Nanobody mutants against a bacterial HIRAN domain-containing protein

The target was a bacterial HIRAN domain-containing protein, or possibly one domain of it: MGSTGSGNFSDYKRNIGNADQGGDSGQDRCSKAFNSSLEEVQTCQYFTNHGIVPPIGTEVHVNFIRPRLAVTDSNGFCIGYLPTSFNYLKACMDDNFNYEGIVSSSSNNPLPFVSVDIVHI

The starting binder was a nanobody, numbered sequentially along its chain: EVQVVESGGGLVQPGGSLRLSCAASGFSFSSYGVSIGWYRQAPGNQHERVAIINFRGKPYYPDSVKGRFTISRDNAKNTGYLQMNSLKSEDTAVYYCAARIFLGGILEYWGQGTQVTVSS

Folding the sequences together gives this model.
Amino acid sequence: MGSTGSGNFSDYKRNIGNADQGGDSGQDRCSKAFNSSLEEVQTCQYFTNHGIVPPIGTEVHVNFIRPRLAVTDSNGFCIGYLPTSFNYLKACMDDNFNYEGIVSSSSNNPLPFVSVDIVHI
Amino acid sequence: EVQVVESGGGLVQPGGSLRLSCAASGFSFSSYGVSIGWYRQAPGNQHERVAIINFRGKPYYPDSVKGRFTISRDNAKNTGYLQMNSLKSEDTAVYYCAARIFLGGILEYWGQGTQVTVSS
Repeated sequence: MGSTGSGNFSDYKRNIGNADQGGDSGQDRCSKAFNSSLEEVQTCQYFTNHGIVPPIGTEVHVNFIRPRLAVTDSNGFCIGYLPTSFNYLKACMDDNFNYEGIVSSSSNNPLPFVSVDIVHI
Repeated sequence: EVQVVESGGGLVQPGGSLRLSCAASGFSFSSYGVSIGWYRQAPGNQHERVAIINFRGKPYYPDSVKGRFTISRDNAKNTGYLQMNSLKSEDTAVYYCAARIFLGGILEYWGQGTQVTVSS
């Protein structure tokens, strides 16, 4: 039988919750950090111009490029699009929330793939 | 084991200055993508973000503190800083430091807070 593992997550998340005081709780979606894979990477400017995906650690930004939320490099070249489950971020950005992050993983094979870590700034 | 600790809070007169420090231990700013944020909370209010410095050292500020506060970081010392100038009574709050570590997911660590009081 497979192990349930001893990999219970560290208690350091408890400290995070304690410091939050609940004032800007997890109910405020605009302030939540997230990780996501990107859609349409192979057809966006970055890949079509470079022939490869951005390396891990590449700085990224979230921008609305009608009609979708795009993740761009620091020069504004689209790397890919956020899934539509993140469309709520448009209203957040209209309310002066801004988002940046880094490429957390990427590969060219078997198909171009990029995921990003994003935080509110 | 992983923690951030604020220091440098205190009592200051309006127009004065304070410098807050956020010392991190249990991880290295140089080994990960790390952003450092300063937040404040006055009694009866929600947390307000007052400064962010990202993993490349780029700062971000809301309009309420822009031009008066400066965030910086020293990766060799594993420490972030918030220089607060031209302090006003409305800056009175508990100031919290948060470190966000980018690991293919984000881990977030908050300090205990340091009191800043601006009064004559």

All structures and binding outcomes described here were computed, and none was measured.

1. The mutant F102Y+G104M was predicted to bind more weakly than the starting design, which remained the running best. In the binder's CDR3 loop, F102 had rested against target I102, D117 and V119, while the backbone of G104 had hydrogen-bonded to target D117. The mutant could not be placed reliably on the target. A hydroxyl may have suited the largely nonpolar patch poorly, or the loop may have missed glycine's flexibility, but the swaps were not tested separately.

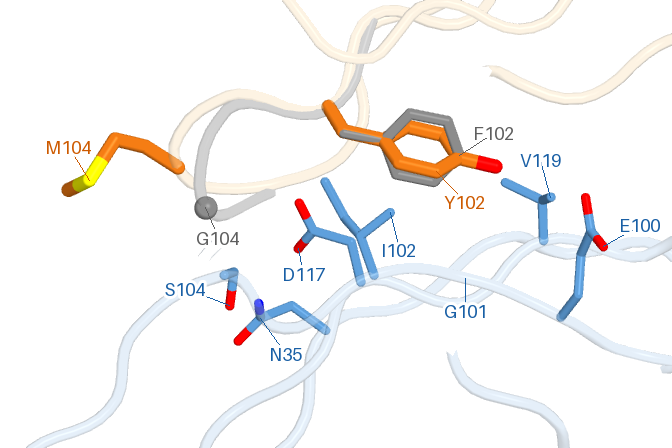
F102Y+G104M is overlaid on the earlier pose, with old side chains in gray, new ones in orange, and target residues, including I102, D117 and V119, in blue. Here and below, any dashes link polar atoms that lie close in one sampled model; only those that persist from model to model count as bonds in the text.

2. Y60L+I106L was also inferior by the score and was dropped. Binder Y60, in CDR2, had hydrogen-bonded to target E100 and lain against it and I121, while binder I106, in CDR3, had touched target A33, F34 and D117. No dependable binding geometry emerged for the mutant. Leucine lacks tyrosine's ring and hydroxyl and branches differently from isoleucine, so either swap could have been responsible.

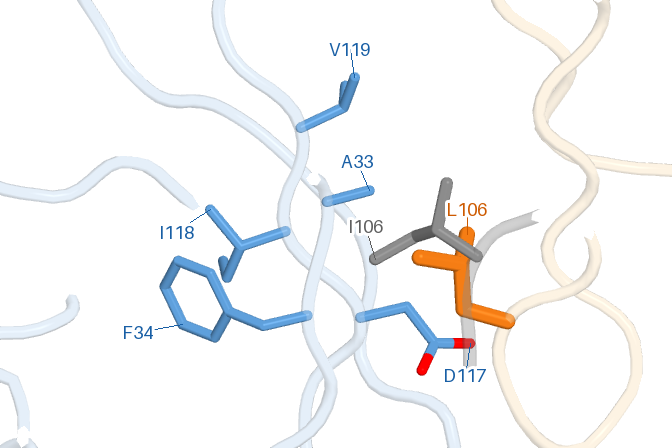
The I106L swap is shown with target A33, F34, D117, I118 and V119.

3. With I106V, predicted binding was stronger, and this mutant became the running best. Valine kept the contacts with target A33 and D117 and exchanged F34 for V119. The binder shifted, and its R100 gained a hydrogen bond to the backbone of target H120. Valine retains isoleucine's branching next to the backbone but is one carbon smaller, which may have let CDR3 settle more comfortably.

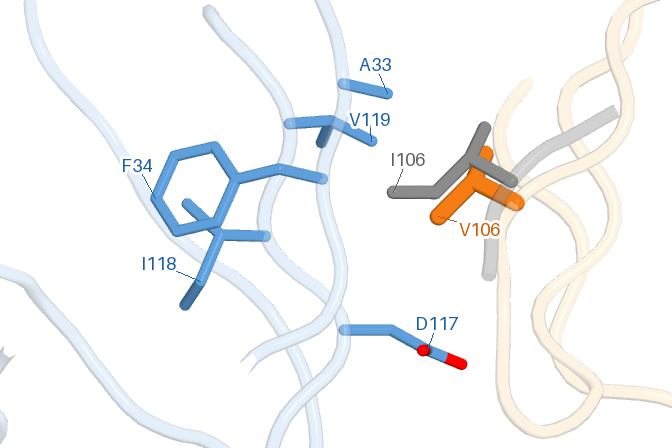
I106V appears beside target A33, F34, D117 and V119.

4. L103H left predicted binding essentially unchanged and was not kept. Leucine and histidine at this CDR3 position both hydrogen-bonded to target D117 through their backbone, which probably explains the tolerance for such different side chains. The binder moved, and its framework residue R49 stopped packing against target I121, at no evident net cost.

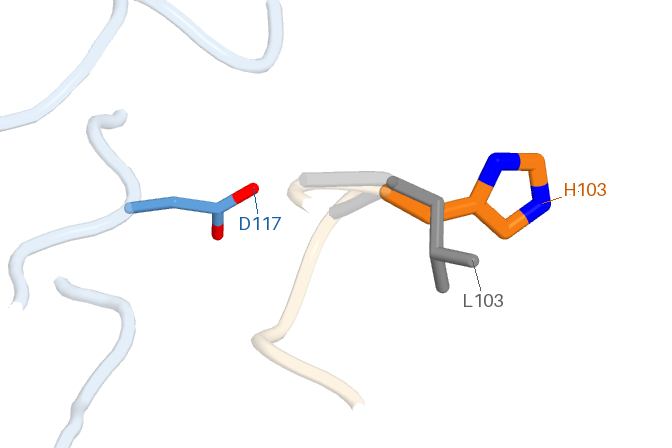
L103H is drawn with target D117.

5. L103F+V106L was expected to be a much weaker binder than the running best. The backbone of binder L103 had bonded to target D117, and binder V106 had fitted against target A33, D117 and V119, but the mutant's placement was uncertain. Leucine at 106 had also appeared in mutant 2, suggesting a poor fit for its shape, although a second swap accompanied it each time.

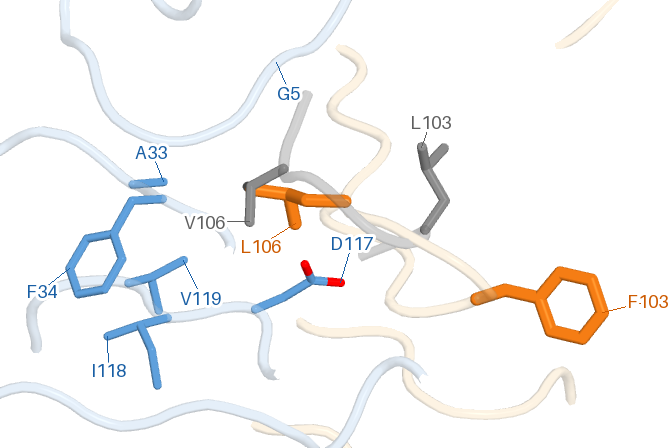
L103F+V106L is shown with target residues including A33, F34, D117 and V119.

6. G105T was about level with the running best by the score and was set aside. Threonine preserved the bond from the CDR3 backbone to target D117, and in a shifted pose the backbone of binder G104 gained a hydrogen bond to target N35. Position 105 apparently did not require glycine, though the added bond brought no clear advantage.

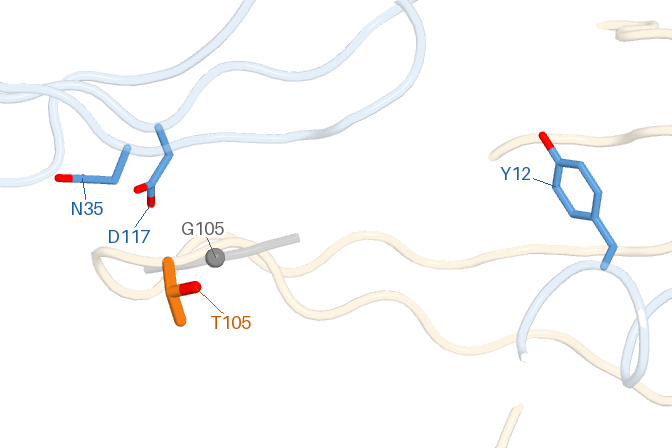
G105T appears with target Y12, N35 and D117.

7. R100L+F102M+V106Y was far less likely to bind, by the model. Each of the replaced CDR3 residues had touched target V119. Binder R100 had also bonded to the backbone of target H120, F102 had covered target I102 and D117, and V106 had met target A33 and D117. The mutant had no trustworthy pose. Losing the ring at 102 or crowding the site at 106 could explain this, but no single swap could be blamed.

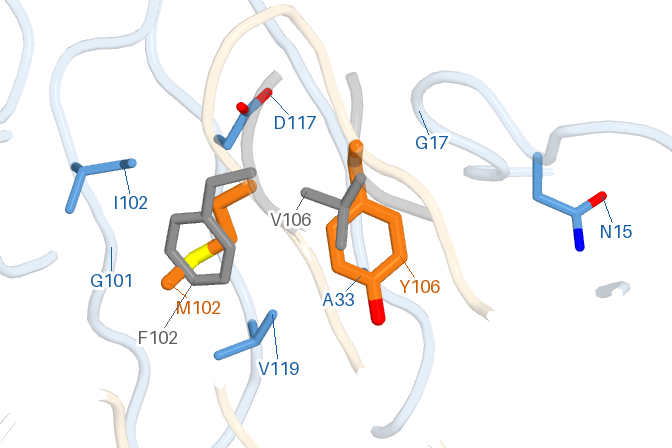
The F102M and V106Y swaps are shown near target A33, I102, D117 and V119.

8. Predicted binding was much weaker with N54K. Binder N54, in CDR2, had sat against target E100 and hydrogen-bonded to it, whereas the lysine mutant could not be positioned with confidence. Lysine might seem a natural partner for glutamate, but it is considerably longer than asparagine. The site probably called for a short polar group more than for an opposite charge.

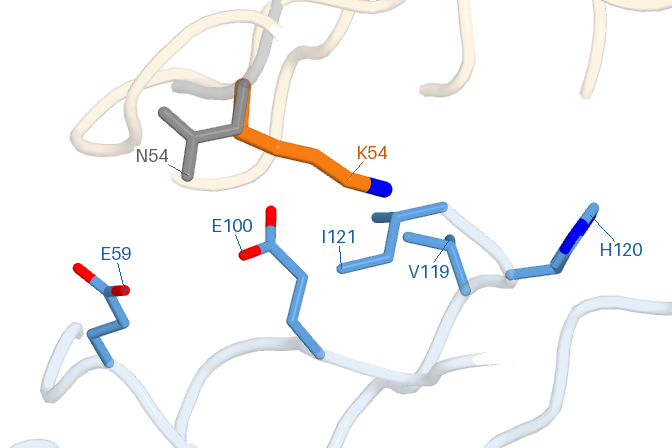
N54K is overlaid on the earlier pose, with target E59, E100, H120 and I121 among the residues drawn.

9. R56Y was predicted to bind more weakly, leaving I106V as the only swap carried forward so far. Binder R56, in CDR2, had formed a salt bridge with target E59. Tyrosine still lay against that glutamate and made hydrogen bonds to the backbone of target G57 and E59. These neutral bonds apparently did not make up for the lost charge pair.

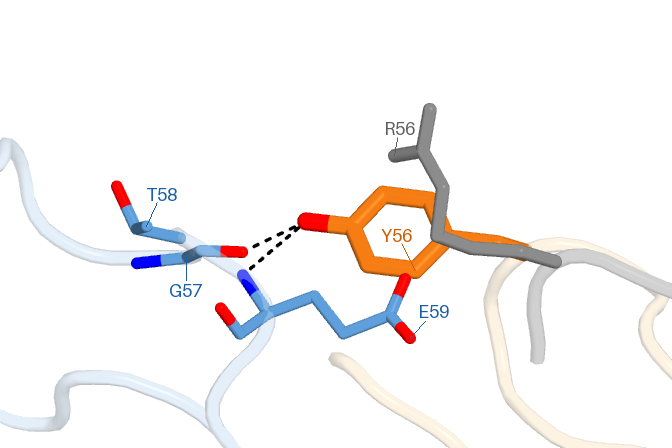
R56Y is shown beside target G57, T58 and E59.

10. G33L+R100Y was superior by the score and became the running best. In CDR1, G33 had made no steady contact, whereas leucine reached target I102. Tyrosine at binder position 100 gave up arginine's bond to the backbone of target H120, but kept target V119 and added A33. As the pose shifted, the binder's framework gained hydrogen bonds from Y39 to target H120 and from R49 to the backbone of target N96. Binder Y60 lost its hold on target E100, and R49 its packing against target I121. Fuller coverage of nonpolar surface plausibly drove the gain, though neither swap was tested alone.

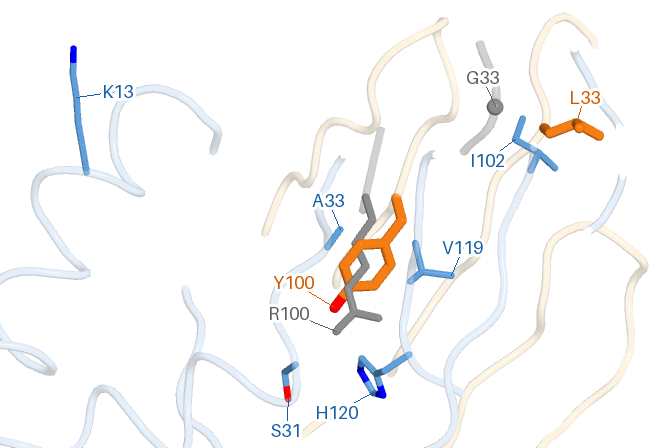
G33L+R100Y is drawn with target residues including A33, I102, V119 and H120.

11. N54K, repeated on the new running best, was again expected to be a far weaker binder. Asparagine had still been hydrogen-bonded to target E100, and with lysine the complex once more lacked a reliable arrangement. The same result in two backgrounds strengthened the inference that lysine fitted this site poorly despite its charge.

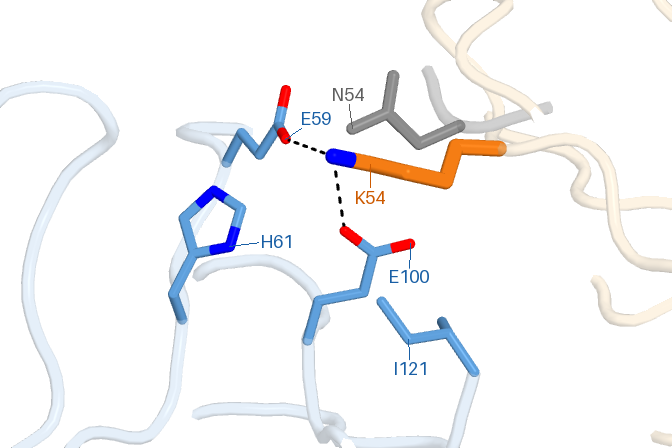
N54K appears with target E59, H61, E100 and I121.

12. L33W+Y60F+G104I was less likely to bind, by the model, and was not kept. Tryptophan retained target I102 and extended to I56 and G57, phenylalanine stayed against target I121, and isoleucine, like the glycine before it, only grazed the target. The binder shifted so that its H47 and W110 met target F9. Binder V106 gained target V119 but lost F34, along with its own backbone bond to target D117. Those losses may have outweighed the new packing, but the contacts gave no clear explanation.

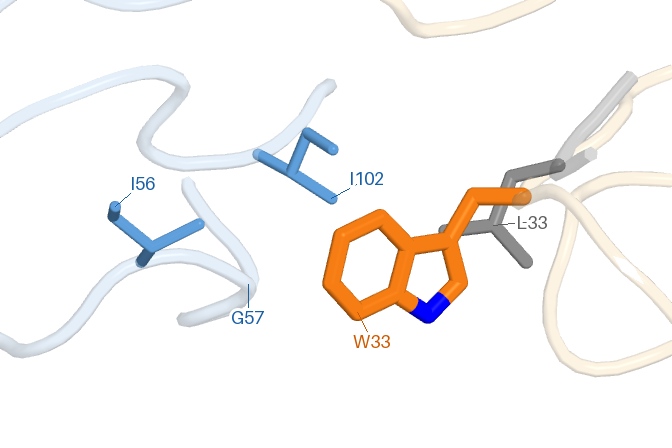
The L33W swap is shown with target I56, G57 and I102.

13. Y100V+F102W was markedly inferior by the score. Binder Y100 had lain across target A33 and V119, and binder F102 across target I102, D117 and V119. No credible pose was found after the swaps. Valine may have been too short, or tryptophan too bulky. Every mutant that replaced F102 had lost ground, although each carried other swaps too.

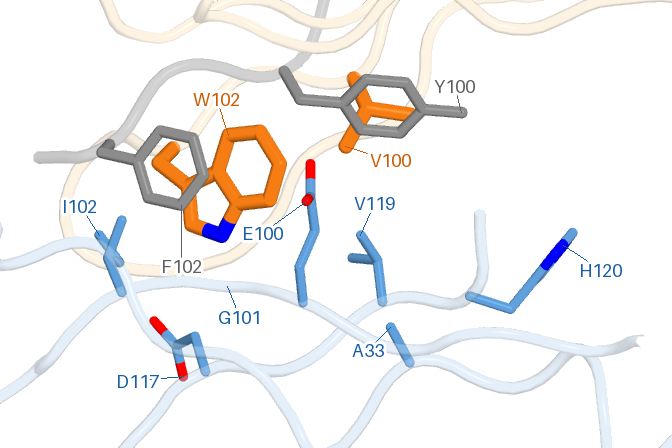
Y100V+F102W appears near target A33, I102, D117 and V119.

14. R56D+Y60K was predicted to bind much more weakly. These CDR2 swaps removed the arginine that paired with target E59 and the ring that rested on target I121, and the mutant's position was left unresolved. Aspartate would be expected to repel the glutamate, and lysine's charged tip is a poor partner for isoleucine, so both may have contributed.

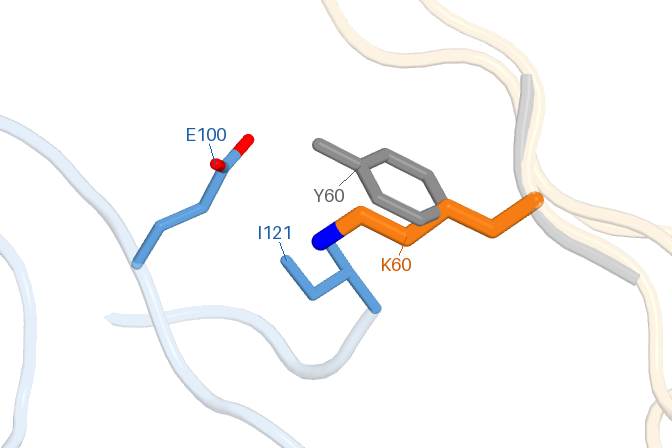
The Y60K swap is overlaid on the earlier pose beside target E100 and I121.

15. L103G+G104R+G105T was predicted to bind more tightly and became the running best. Binder L103 and G104 had by now been only brushing the target, while the backbone of G105 bonded to target D117. In the shifted pose, G103 took over that bond, the backbone of R104 bonded to target N35 and S104, and T105 leaned against target N35. Binder F102 also reached target G101. Since the new hydrogen bonds came from the backbone, a reseated loop seemed a likelier cause than arginine's charge. G105T alone had been neutral in an earlier background, and the credit here belonged to the combination.

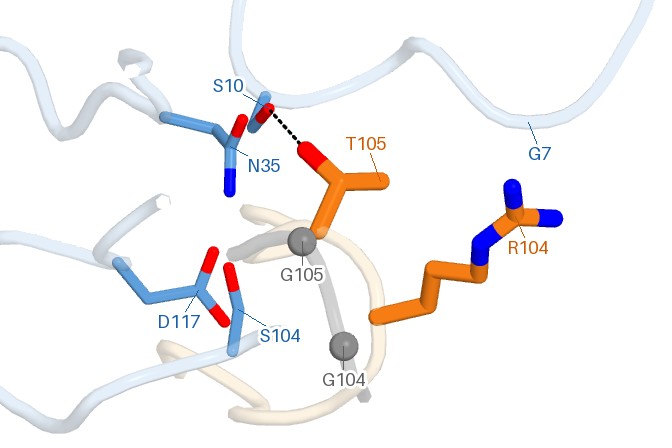
The G104R and G105T swaps are drawn with target residues including N35, S104 and D117.

16. With R56D alone, predicted binding was far weaker, and the running best stood. Binder R56 had still formed its salt bridge with target E59, and the aspartate mutant had no well-defined placement. Neutral tyrosine had been detrimental here and acidic aspartate was much more so, consistent with first removing an attraction and then introducing a repulsion.

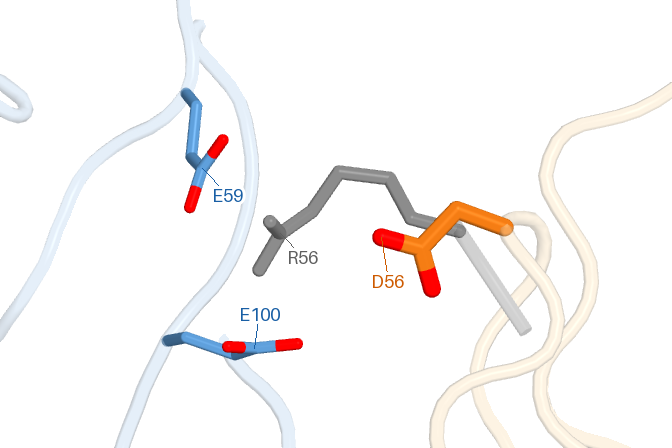
R56D is overlaid on the earlier pose next to target E59 and E100.

The best design overall was mutant 15, which carried G33L+R100Y+L103G+G104R+G105T+I106V. It was far superior to the start by the score, and its interface was predicted with confidence.

Its sequence was: EVQVVESGGGLVQPGGSLRLSCAASGFSFSSYLVSIGWYRQAPGNQHERVAIINFRGKPYYPDSVKGRFTISRDNAKNTGYLQMNSLKSEDTAVYYCAAYIFGRTVLEYWGQGTQVTVSS

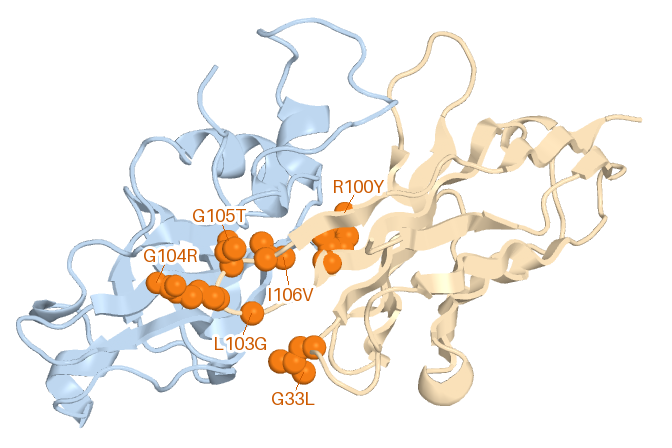
The whole final complex is shown with the target in pale blue, the binder in pale orange, and side chains that differ from the start as orange spheres.

The predictions favored a binder that covered the target's nonpolar A33, I102 and V119 with well-fitted hydrophobic side chains: leucine at binder position 33, aromatic rings at 100 and 102, and a compact valine at 106. Binder positions 103 to 105 tolerated some variety and, with V106, served largely to present backbone groups to target N35, S104 and D117. In CDR2, single swaps supported a short hydrogen-bonding residue at 54, facing target E100, and a positive charge at 56, facing target E59. Binder Y39, R49, I52 and Y60 completed the modelled interface around target H120 and I121.

The clearest things to avoid, by the model, were lysine at binder position 54 and loss of the positive charge at 56, especially its reversal. Replacing F102, or placing leucine or tyrosine at 106, was also disfavored, although that evidence came only from combined swaps.